An arginine projects from a loop on the target, a DUF6950 family protein from an unclassified Devosia. Beside it lie strands bearing leucine, methionine and phenylalanine, so a binder meets charge and nonpolar surface close together. Our binder is a nanobody. All structures and binding effects described here come from computation, and none has been measured.

Target sequence: MSDLVTQHLRRWATTDFIWGETDCLMVLADYVLDRLGVDGAAHLRGRYRDRESCVALTGLDKGHEPVVAACCEIAGLARTIAPIRGDIGVLRLRKLEFGGLCLGDRWAAKTLDGLMMFDRPEIVAAWAVRG

Starting nanobody: QVQLQESGGGLVQAGGSLRLSCAASGSTSSIIWMDWDRQAPGKQRELVATITREGFTLYADSVKGRFTISRDNAKNTVYLQMNSLKPEDTAVYYCNALALTRSRSVKEYWGQGTQVTVSS

Predicted complex (target, then binder):
Amino acid sequence: MSDLVTQHLRRWATTDFIWGETDCLMVLADYVLDRLGVDGAAHLRGRYRDRESCVALTGLDKGHEPVVAACCEIAGLARTIAPIRGDIGVLRLRKLEFGGLCLGDRWAAKTLDGLMMFDRPEIVAAWAVRG
Amino acid sequence: QVQLQESGGGLVQAGGSLRLSCAASGSTSSIIWMDWDRQAPGKQRELVATITREGFTLYADSVKGRFTISRDNAKNTVYLQMNSLKPEDTAVYYCNALALTRSRSVKEYWGQGTQVTVSS
Repeated sequence: MSDLVTQHLRRWATTDFIWGETDCLMVLADYVLDRLGVDGAAHLRGRYRDRESCVALTGLDKGHEPVVAACCEIAGLARTIAPIRGDIGVLRLRKLEFGGLCLGDRWAAKTLDGLMMFDRPEIVAAWAVRG
Repeated sequence: QVQLQESGGGLVQAGGSLRLSCAASGSTSSIIWMDWDRQAPGKQRELVATITREGFTLYADSVKGRFTISRDNAKNTVYLQMNSLKPEDTAVYYCNALALTRSRSVKEYWGQGTQVTVSS
């Protein structure tokens, strides 16, 4: 059996993107729940169905970092400036932000275009996933 | 491989309008979003506008309300409608495409640029 990071990446690669269920935020919350037993996104899960309702509920259009930070606080995750494989964070490419899972030098995000891999991306913020 | 060709630049009086086009060719199905950047003489290249595959748009503060980015997916072409042009809009405008490789890594492609000159 592959490790938990790999198992989740395979799941991200083989499932559709569904707002409020398997989007970039929810898949990170699922990973943290699986690894630590805590759902930092319980207050958001299933509460939106498209980009428009997500933005209305979360303010995601104003940046991913505040939304992810709030979920990480609920899950009790500490910030880190030296993320390692299995940590999570917020990445930036151009003016767009993504919730991401650290693989080491590379990061992965679940997007409307499927699984995307980023080589040494700009990191807006990262949190240690301890377990 | 993706190739980008800009067109529609030129000389225009302040207050006028121009429409830039960026035609994409090659592996265009791999493109996930497209941008317009610009670079004025002696200045760093700056992002002007972005359009994603889903049609979500972002604009630099300096062009909001004056510029509109749009896409024609059937033609693999992105447009930048520039209205109420000012002398500070003078720059070479570059098209950029972000594409997803077979390994799901992101890769950028740039056009050669088109000159826009706004006279006072």

Residues are numbered sequentially along each chain, without an antibody numbering scheme, and mutations always belong to the binder. At the outset, binder D35, D37 and E108 form salt bridges with that arginine, target R94. In CDR1, W33 rests against target L93, L96 and F98. CDR2 reaches target R51, L112 and D113, while CDR3 pairs its backbone with that of target M117. Each mutant is made from, and compared with, the best design so far.

## Mutant 1: CDR1 and CDR3

With D35→T/S105→R, the binder is predicted to hold the target more avidly. Position 35 trades its salt bridge with target R94 for a hydrogen bond, and binder L47 and L98 now touch that arginine. S105 hydrogen-bonded to target R106; the longer R105 lies against it, despite their like charges, and forms a salt bridge with target D119. Either mutation could supply the gain, and both are carried forward.

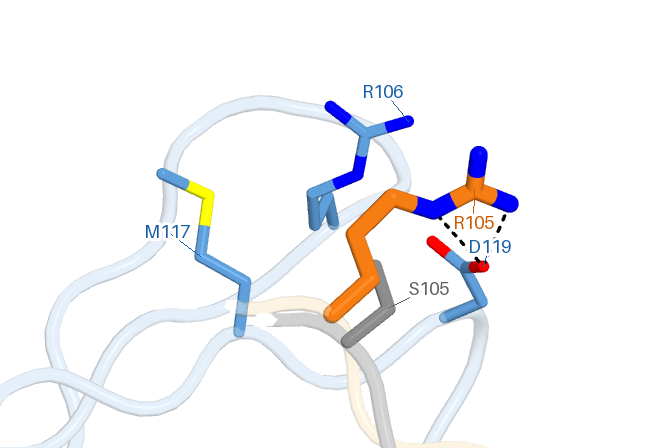
S105→R near target R106, M117 and D119, with the old side chain gray, the new one orange and target residues blue. Each close-up shows one of several predicted models, with close polar atoms joined by dashes; some don't hold up in repeat predictions, and the text doesn't count them.

## Mutant 2: CDR3

Introduce L100→N/V106→L and the model gives a steep decline in binding. Binder L100 covered target M116, while V106 touched M116 and F118 and paired with the M117 backbone. Losing a nonpolar group or crowding the strand might be responsible, but the mutant cannot be placed reliably on the target, so its contacts are unknown. Both mutations are dropped.

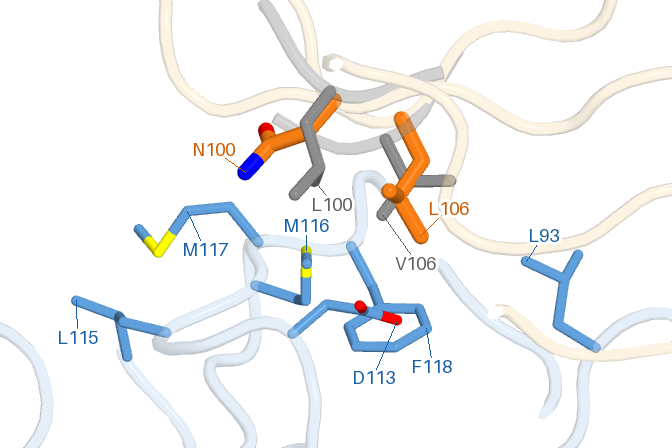
L100→N/V106→L near target L115, M116, M117 and F118.

## Mutant 3: CDR1 and CDR2

With I32→V/L58→K, predicted binding goes up. The shorter V32 keeps contact with target D113 but loses M116, and K58 lies against target L96 as the leucine did. Binder T50 newly touches L96 and hydrogen-bonds to the target R94 backbone. A closer fit of CDR2 may explain the gain, though neither mutation is tested alone. Both are kept.

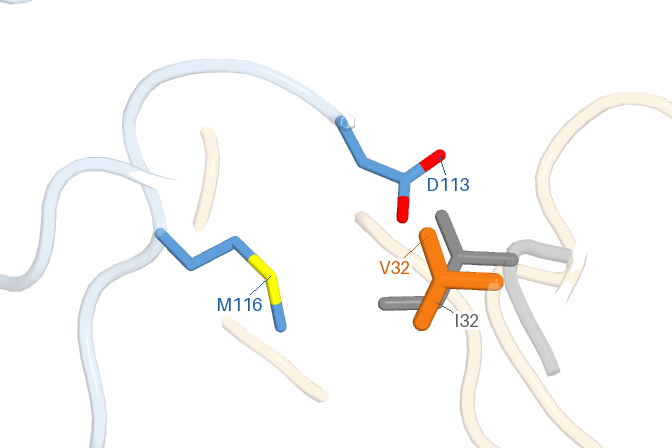
I32→V beside target D113 and M116.

## Mutant 4: CDR2

Here R53→Y/Y59→S lowers the computed binding. Binder R53 formed a salt bridge with target D113, which the uncharged tyrosine only grazes. Y59 merely brushed target K95, and serine makes no lasting contact. The lost charge pair seems the likelier cause, and neither mutation is retained.

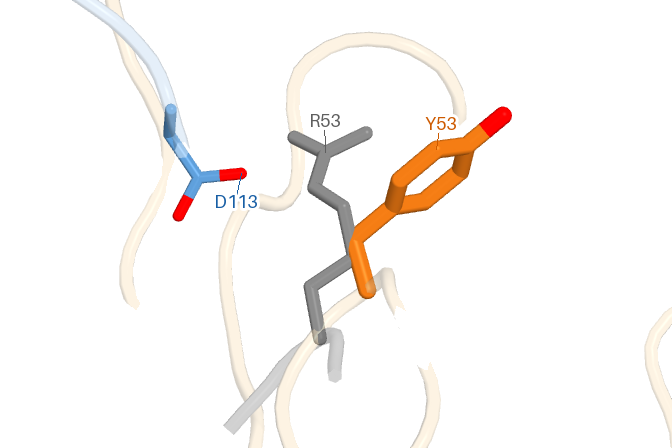
R53→Y beside target D113.

## Mutant 5: CDR3

It would seem that L98→N leaves predicted affinity about where it was. The leucine rested against target L93, whereas asparagine only skims L93 and R94. Binder K58 gains a hydrogen bond to the target K95 backbone, while T50 loses its bond to the R94 backbone and F56 leaves target L96. These changes may roughly cancel. The best design so far is unchanged.

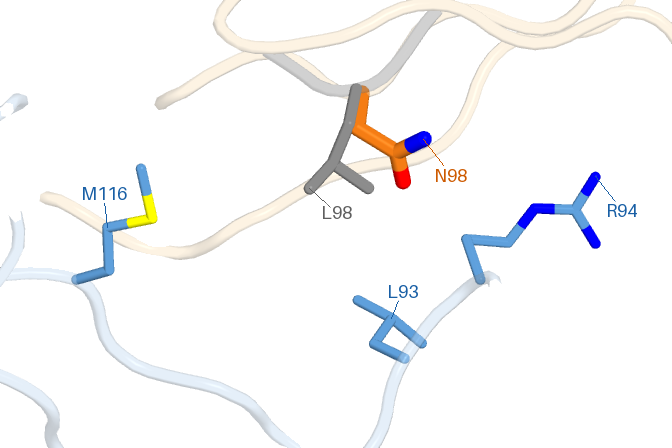
L98→N near target L93, R94 and M116.

## Mutant 6: CDR3

With N96→Q, the modelled binder grips the target more tightly. Asparagine scarcely reached target R94; glutamine, one methylene longer, hydrogen-bonds to it. Binder W33 also gains target F118, and K58 meets target K95. Binder E108 loses its salt bridge with R94 and W110 loses contact with it, which suggests that a well-placed neutral partner can serve this arginine better than another charge. Q96 is carried forward.

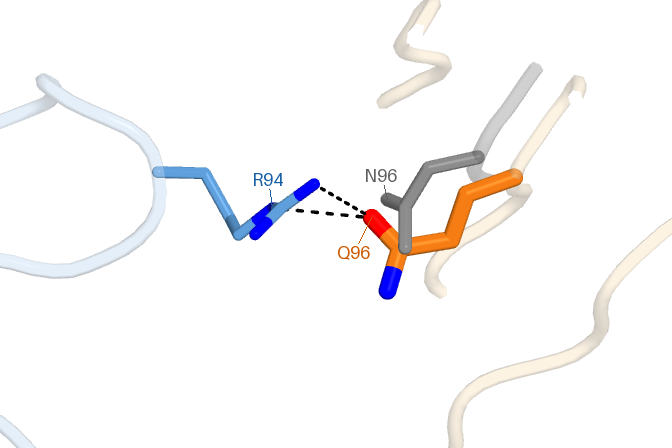
N96→Q beside target R94.

## Mutant 7: CDR3

Introduce R104→M/R105→E and the prediction is a large decline in binding. Binder R104 hydrogen-bonded to the backbone of target D113 and L115. Methionine keeps the main-chain pairing with target M117 and touches A13 and L115, but its side chain cannot donate hydrogen bonds. E105 swaps the salt bridge with target D119 for one with R106. That new pairing evidently fails to cover the losses, and the mutant is discarded.

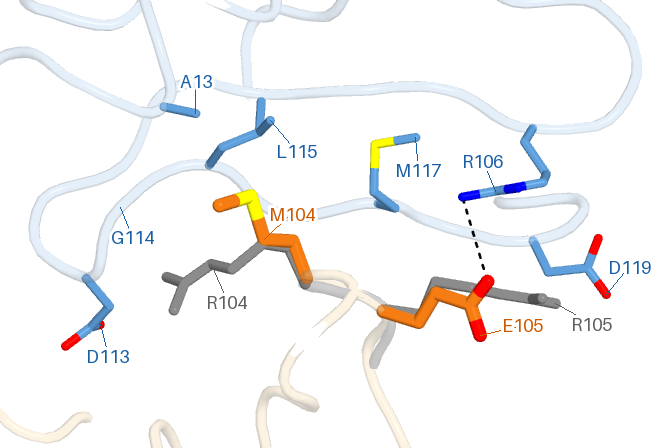
R104→M/R105→E near target R106, D113, L115, M117 and D119.

## Mutant 8: CDR2 and CDR3

With T50→V/L98→N, binding is computed to rise. Valine resembles threonine in shape but lacks its hydroxyl, so it gives up the bond to the target R94 backbone while staying against nonpolar L96. N98 again only skims target L93 and R94, and binder K58 again bonds to the target K95 backbone. Binder V32 regains target M116, though W33 loses F118. Since L98→N alone was neutral in an earlier background, valine may be the main contributor. Both are kept.

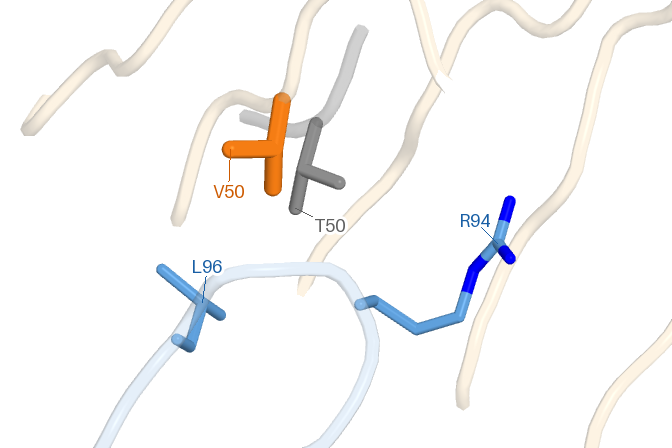
T50→V beside target R94 and L96.

## Mutant 9: CDR1 and CDR3

Here W33→F/R104→E sharply lowers predicted binding. Tryptophan spanned target L93, R94, L96, F98 and M116; the smaller phenylalanine no longer reaches F98 or M116. E104 lacks the arginine's bonds to the backbone of target D113 and L115, and binder V106 loses target F118. Both mutations plausibly do harm, and both are dropped.

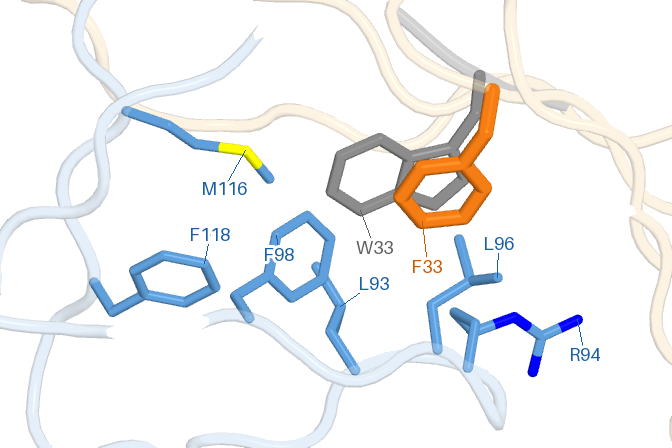
W33→F among target L93, R94, L96, F98 and M116.

## Mutant 10: CDR1 and CDR3

It would seem that T35→W/S103→F leaves the modelled affinity lower. W35 contacts target L93, R94 and L96, but the threonine's hydrogen bond to R94 disappears. Binder W33 loses R94 while gaining target F118, and F56 loses L96, perhaps because the new ring displaces its neighbors. Position 103 only brushes target M117 with either residue. Neither mutation is kept.

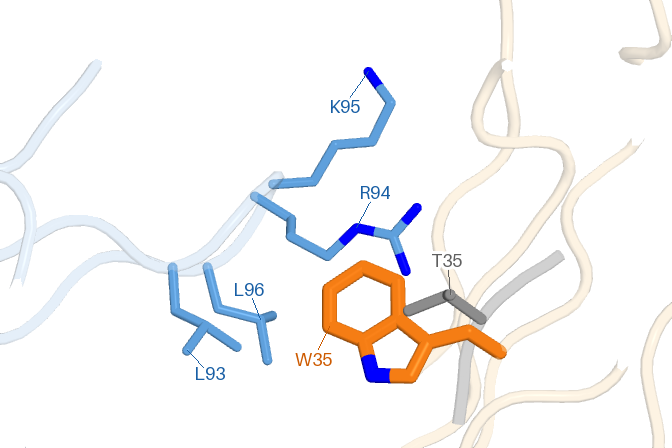
T35→W near target L93, R94, K95 and L96.

## Mutant 11: CDR2

With E54→D, the binder is expected to hold the target much as before. Aspartate preserves the salt bridge with target R51 and the contact with L112, and its charge no longer sits close to target D113. Either acid appears to suit this position. The best design so far retains E54.

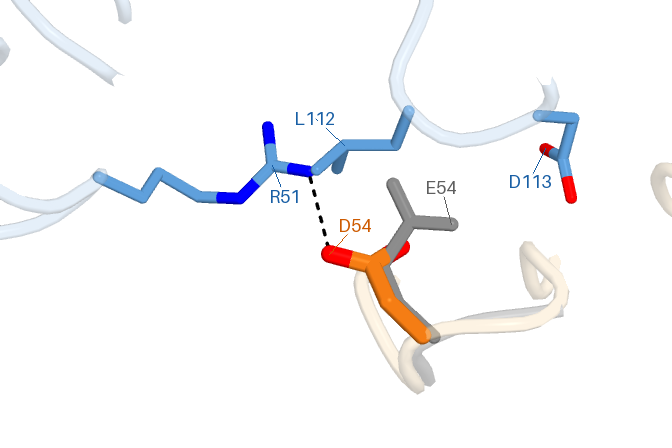
E54→D near target R51, L112 and D113.

## Mutant 12: CDR1 and CDR2

Introduce W33→D/V50→F and computed binding falls steeply. Of the broad patch that tryptophan covered, aspartate grazes only target L96. F50 touches L96 as valine did, while binder T52 loses that residue and V32 loses target M116. A small charged group is a poor match for this largely nonpolar surface, although the bulkier F50 may share the blame. The mutant is set aside.

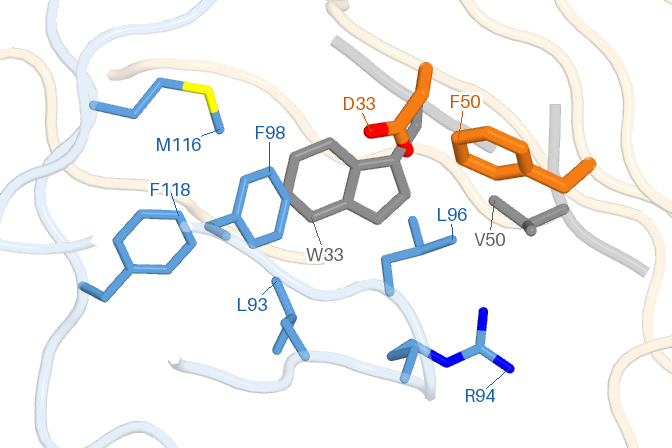
W33→D/V50→F near target L93, R94, L96, F98 and M116.

## Mutant 13: CDR3

With R104→Y, predicted binding goes down. Tyrosine lies against target A13, L115 and M117 and preserves the main-chain pairing, but the bonds to the D113 and L115 backbone vanish. Farther away, binder W33 and Q96 lose their hold on target R94, and K58 loses its bond to K95. This single mutation suggests that added nonpolar contact cannot replace the arginine's hydrogen bonds. R104 stays.

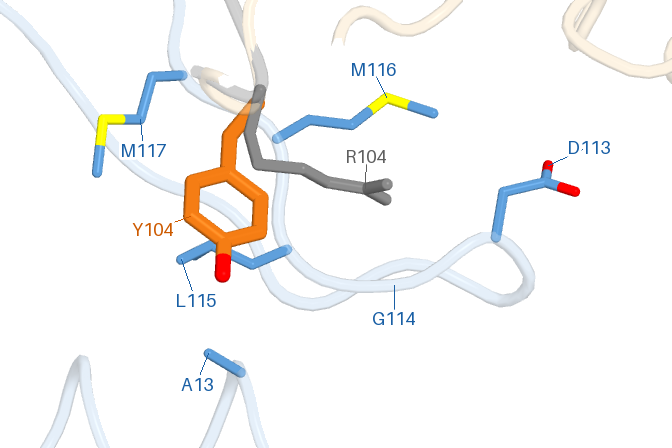
R104→Y near target A13, D113, L115 and M117.

## Mutant 14: CDR3

Here N98→Y/V106→A weakens the modelled binding. Y98 makes fuller contact with target L93 and R94 than asparagine did. Alanine, however, only brushes target M116 and M117, losing the valine's contact with F118 and its backbone pairing. Binder V32, W33 and R53 also lose contacts. A loosened CDR3 is a reasonable explanation, and both mutations are dropped.

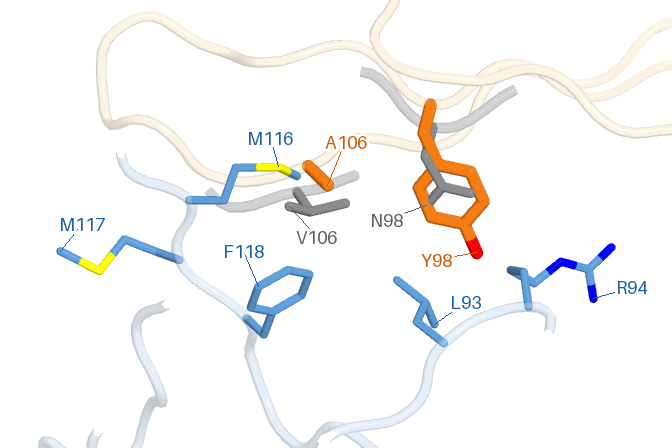
N98→Y/V106→A near target L93, R94, M116, M117 and F118.

## Mutant 15: CDR2

It would seem that R53→F/K58→Y leaves computed affinity lower. F53 has no persistent target contact, so the salt bridge with D113 is gone. Y58 rests against target K95 but lacks the lysine's hydrogen bond to its backbone. Each ring removes a polar interaction, and their costs cannot be separated. Neither is retained.

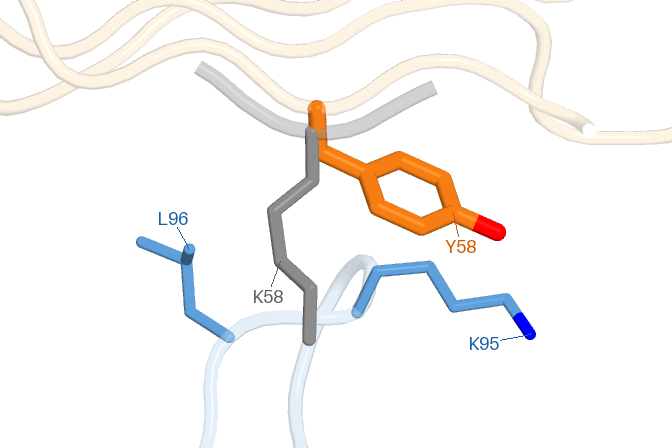
K58→Y beside target K95 and L96.

## Mutant 16: CDR3

With N98→H/S103→I, the binder is predicted to hold the target less avidly. Histidine meets target L93 and R94 more fully than asparagine, while isoleucine, like serine, hardly reaches target M117. Binder W33 and Q96 lose their interactions with R94, and K58 its bond to target K95. As with tyrosine, a ring at 98 may unsettle the residues around R94. The mutant is discarded.

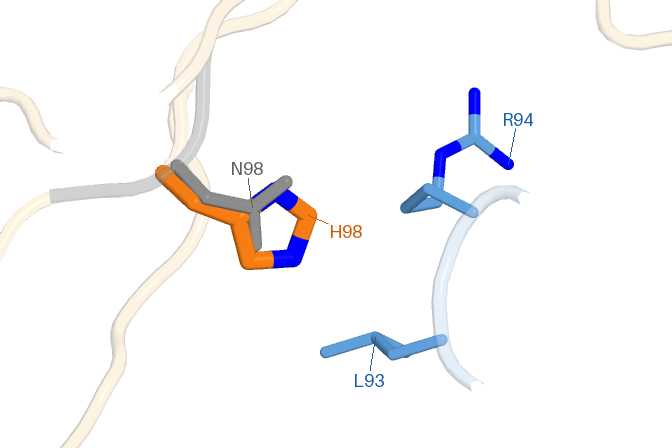
N98→H beside target L93 and R94.

## Mutant 17: CDR2

Introduce R53→K/E54→L and the expected result is a decline in binding. Lysine preserves the salt bridge with target D113, though without the arginine's close packing. Leucine cannot pair with target R51 and only grazes L112, and binder F56 loses target L96. Losing the acid at 54 may matter most, but it is not tested separately. Both mutations are dropped.

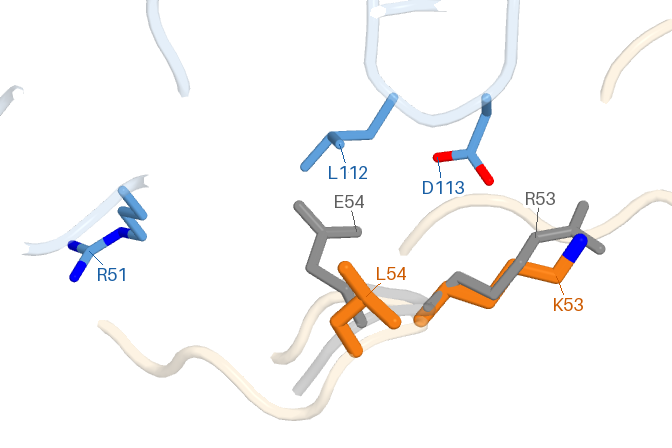
R53→K/E54→L near target R51, L112 and D113.

## Mutant 18: CDR3

With S103→I/R104→E, predicted binding drops sharply. Position 103 remains in only glancing contact with target M117. E104 touches target L115 and keeps its own pairing with M117, but a carboxylate cannot donate hydrogen bonds to the D113 and L115 backbone. Binder V106 loses its pairing with M117, W33 loses target R94, and K58 loses its bond to target K95. The damage probably spreads from position 104, and neither mutation is kept.

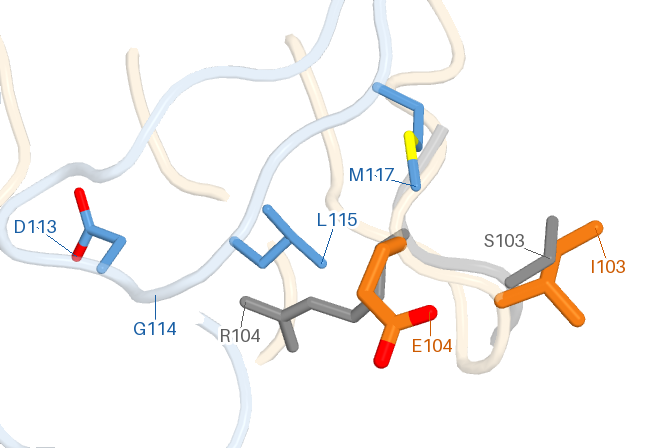
S103→I/R104→E near target D113, G114, L115 and M117.

## The resulting design

The best design overall is mutant 8, which carries I32→V/D35→T/T50→V/L58→K/N96→Q/L98→N/S105→R. It is predicted to bind far better than the starting nanobody, and its interface is modelled with confidence.

Final nanobody: QVQLQESGGGLVQAGGSLRLSCAASGSTSSIVWMTWDRQAPGKQRELVAVITREGFTKYADSVKGRFTISRDNAKNTVYLQMNSLKPEDTAVYYCQANALTRSRRVKEYWGQGTQVTVSS

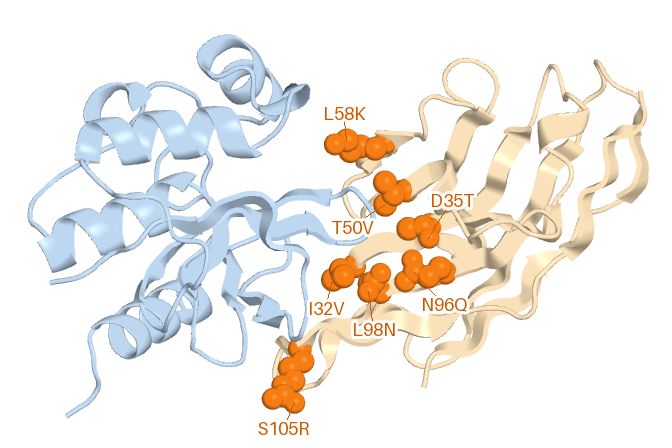
The whole final complex, with the target pale blue, the binder pale orange and side chains that differ from the start shown as orange spheres.

## What this target wants

Around target R94, the predictions favor mixed partners: an acid at binder position 37 and neutral hydrogen-bonding side chains, T35 and Q96. The neighboring nonpolar patch of L93, L96, F98 and M116 suits a broad tryptophan at binder 33, with a compact valine at 50 against L96.

Along the target strand from L115 to F118, they favor backbone pairing through binder 104 and 106. Arginine at 104 adds hydrogen bonds to the target backbone, and every mutant replacing it fares worse in the models. L100 and V106 cover the strand's nonpolar side chains, although their individual contributions are untested.

Elsewhere, the favored designs match charges: binder R53 with target D113, either acid at 54 with target R51, and R105 with target D119. Binder K58 adds a bond to the target K95 backbone.

The predictions argue against shrinking W33, resizing V106, or giving up the charges at 53 and 54, and against rings at 35 or 98, though all these lessons come from paired mutations. Across the series, extra bulk that displaces a hydrogen bond or salt bridge tends to lower predicted binding.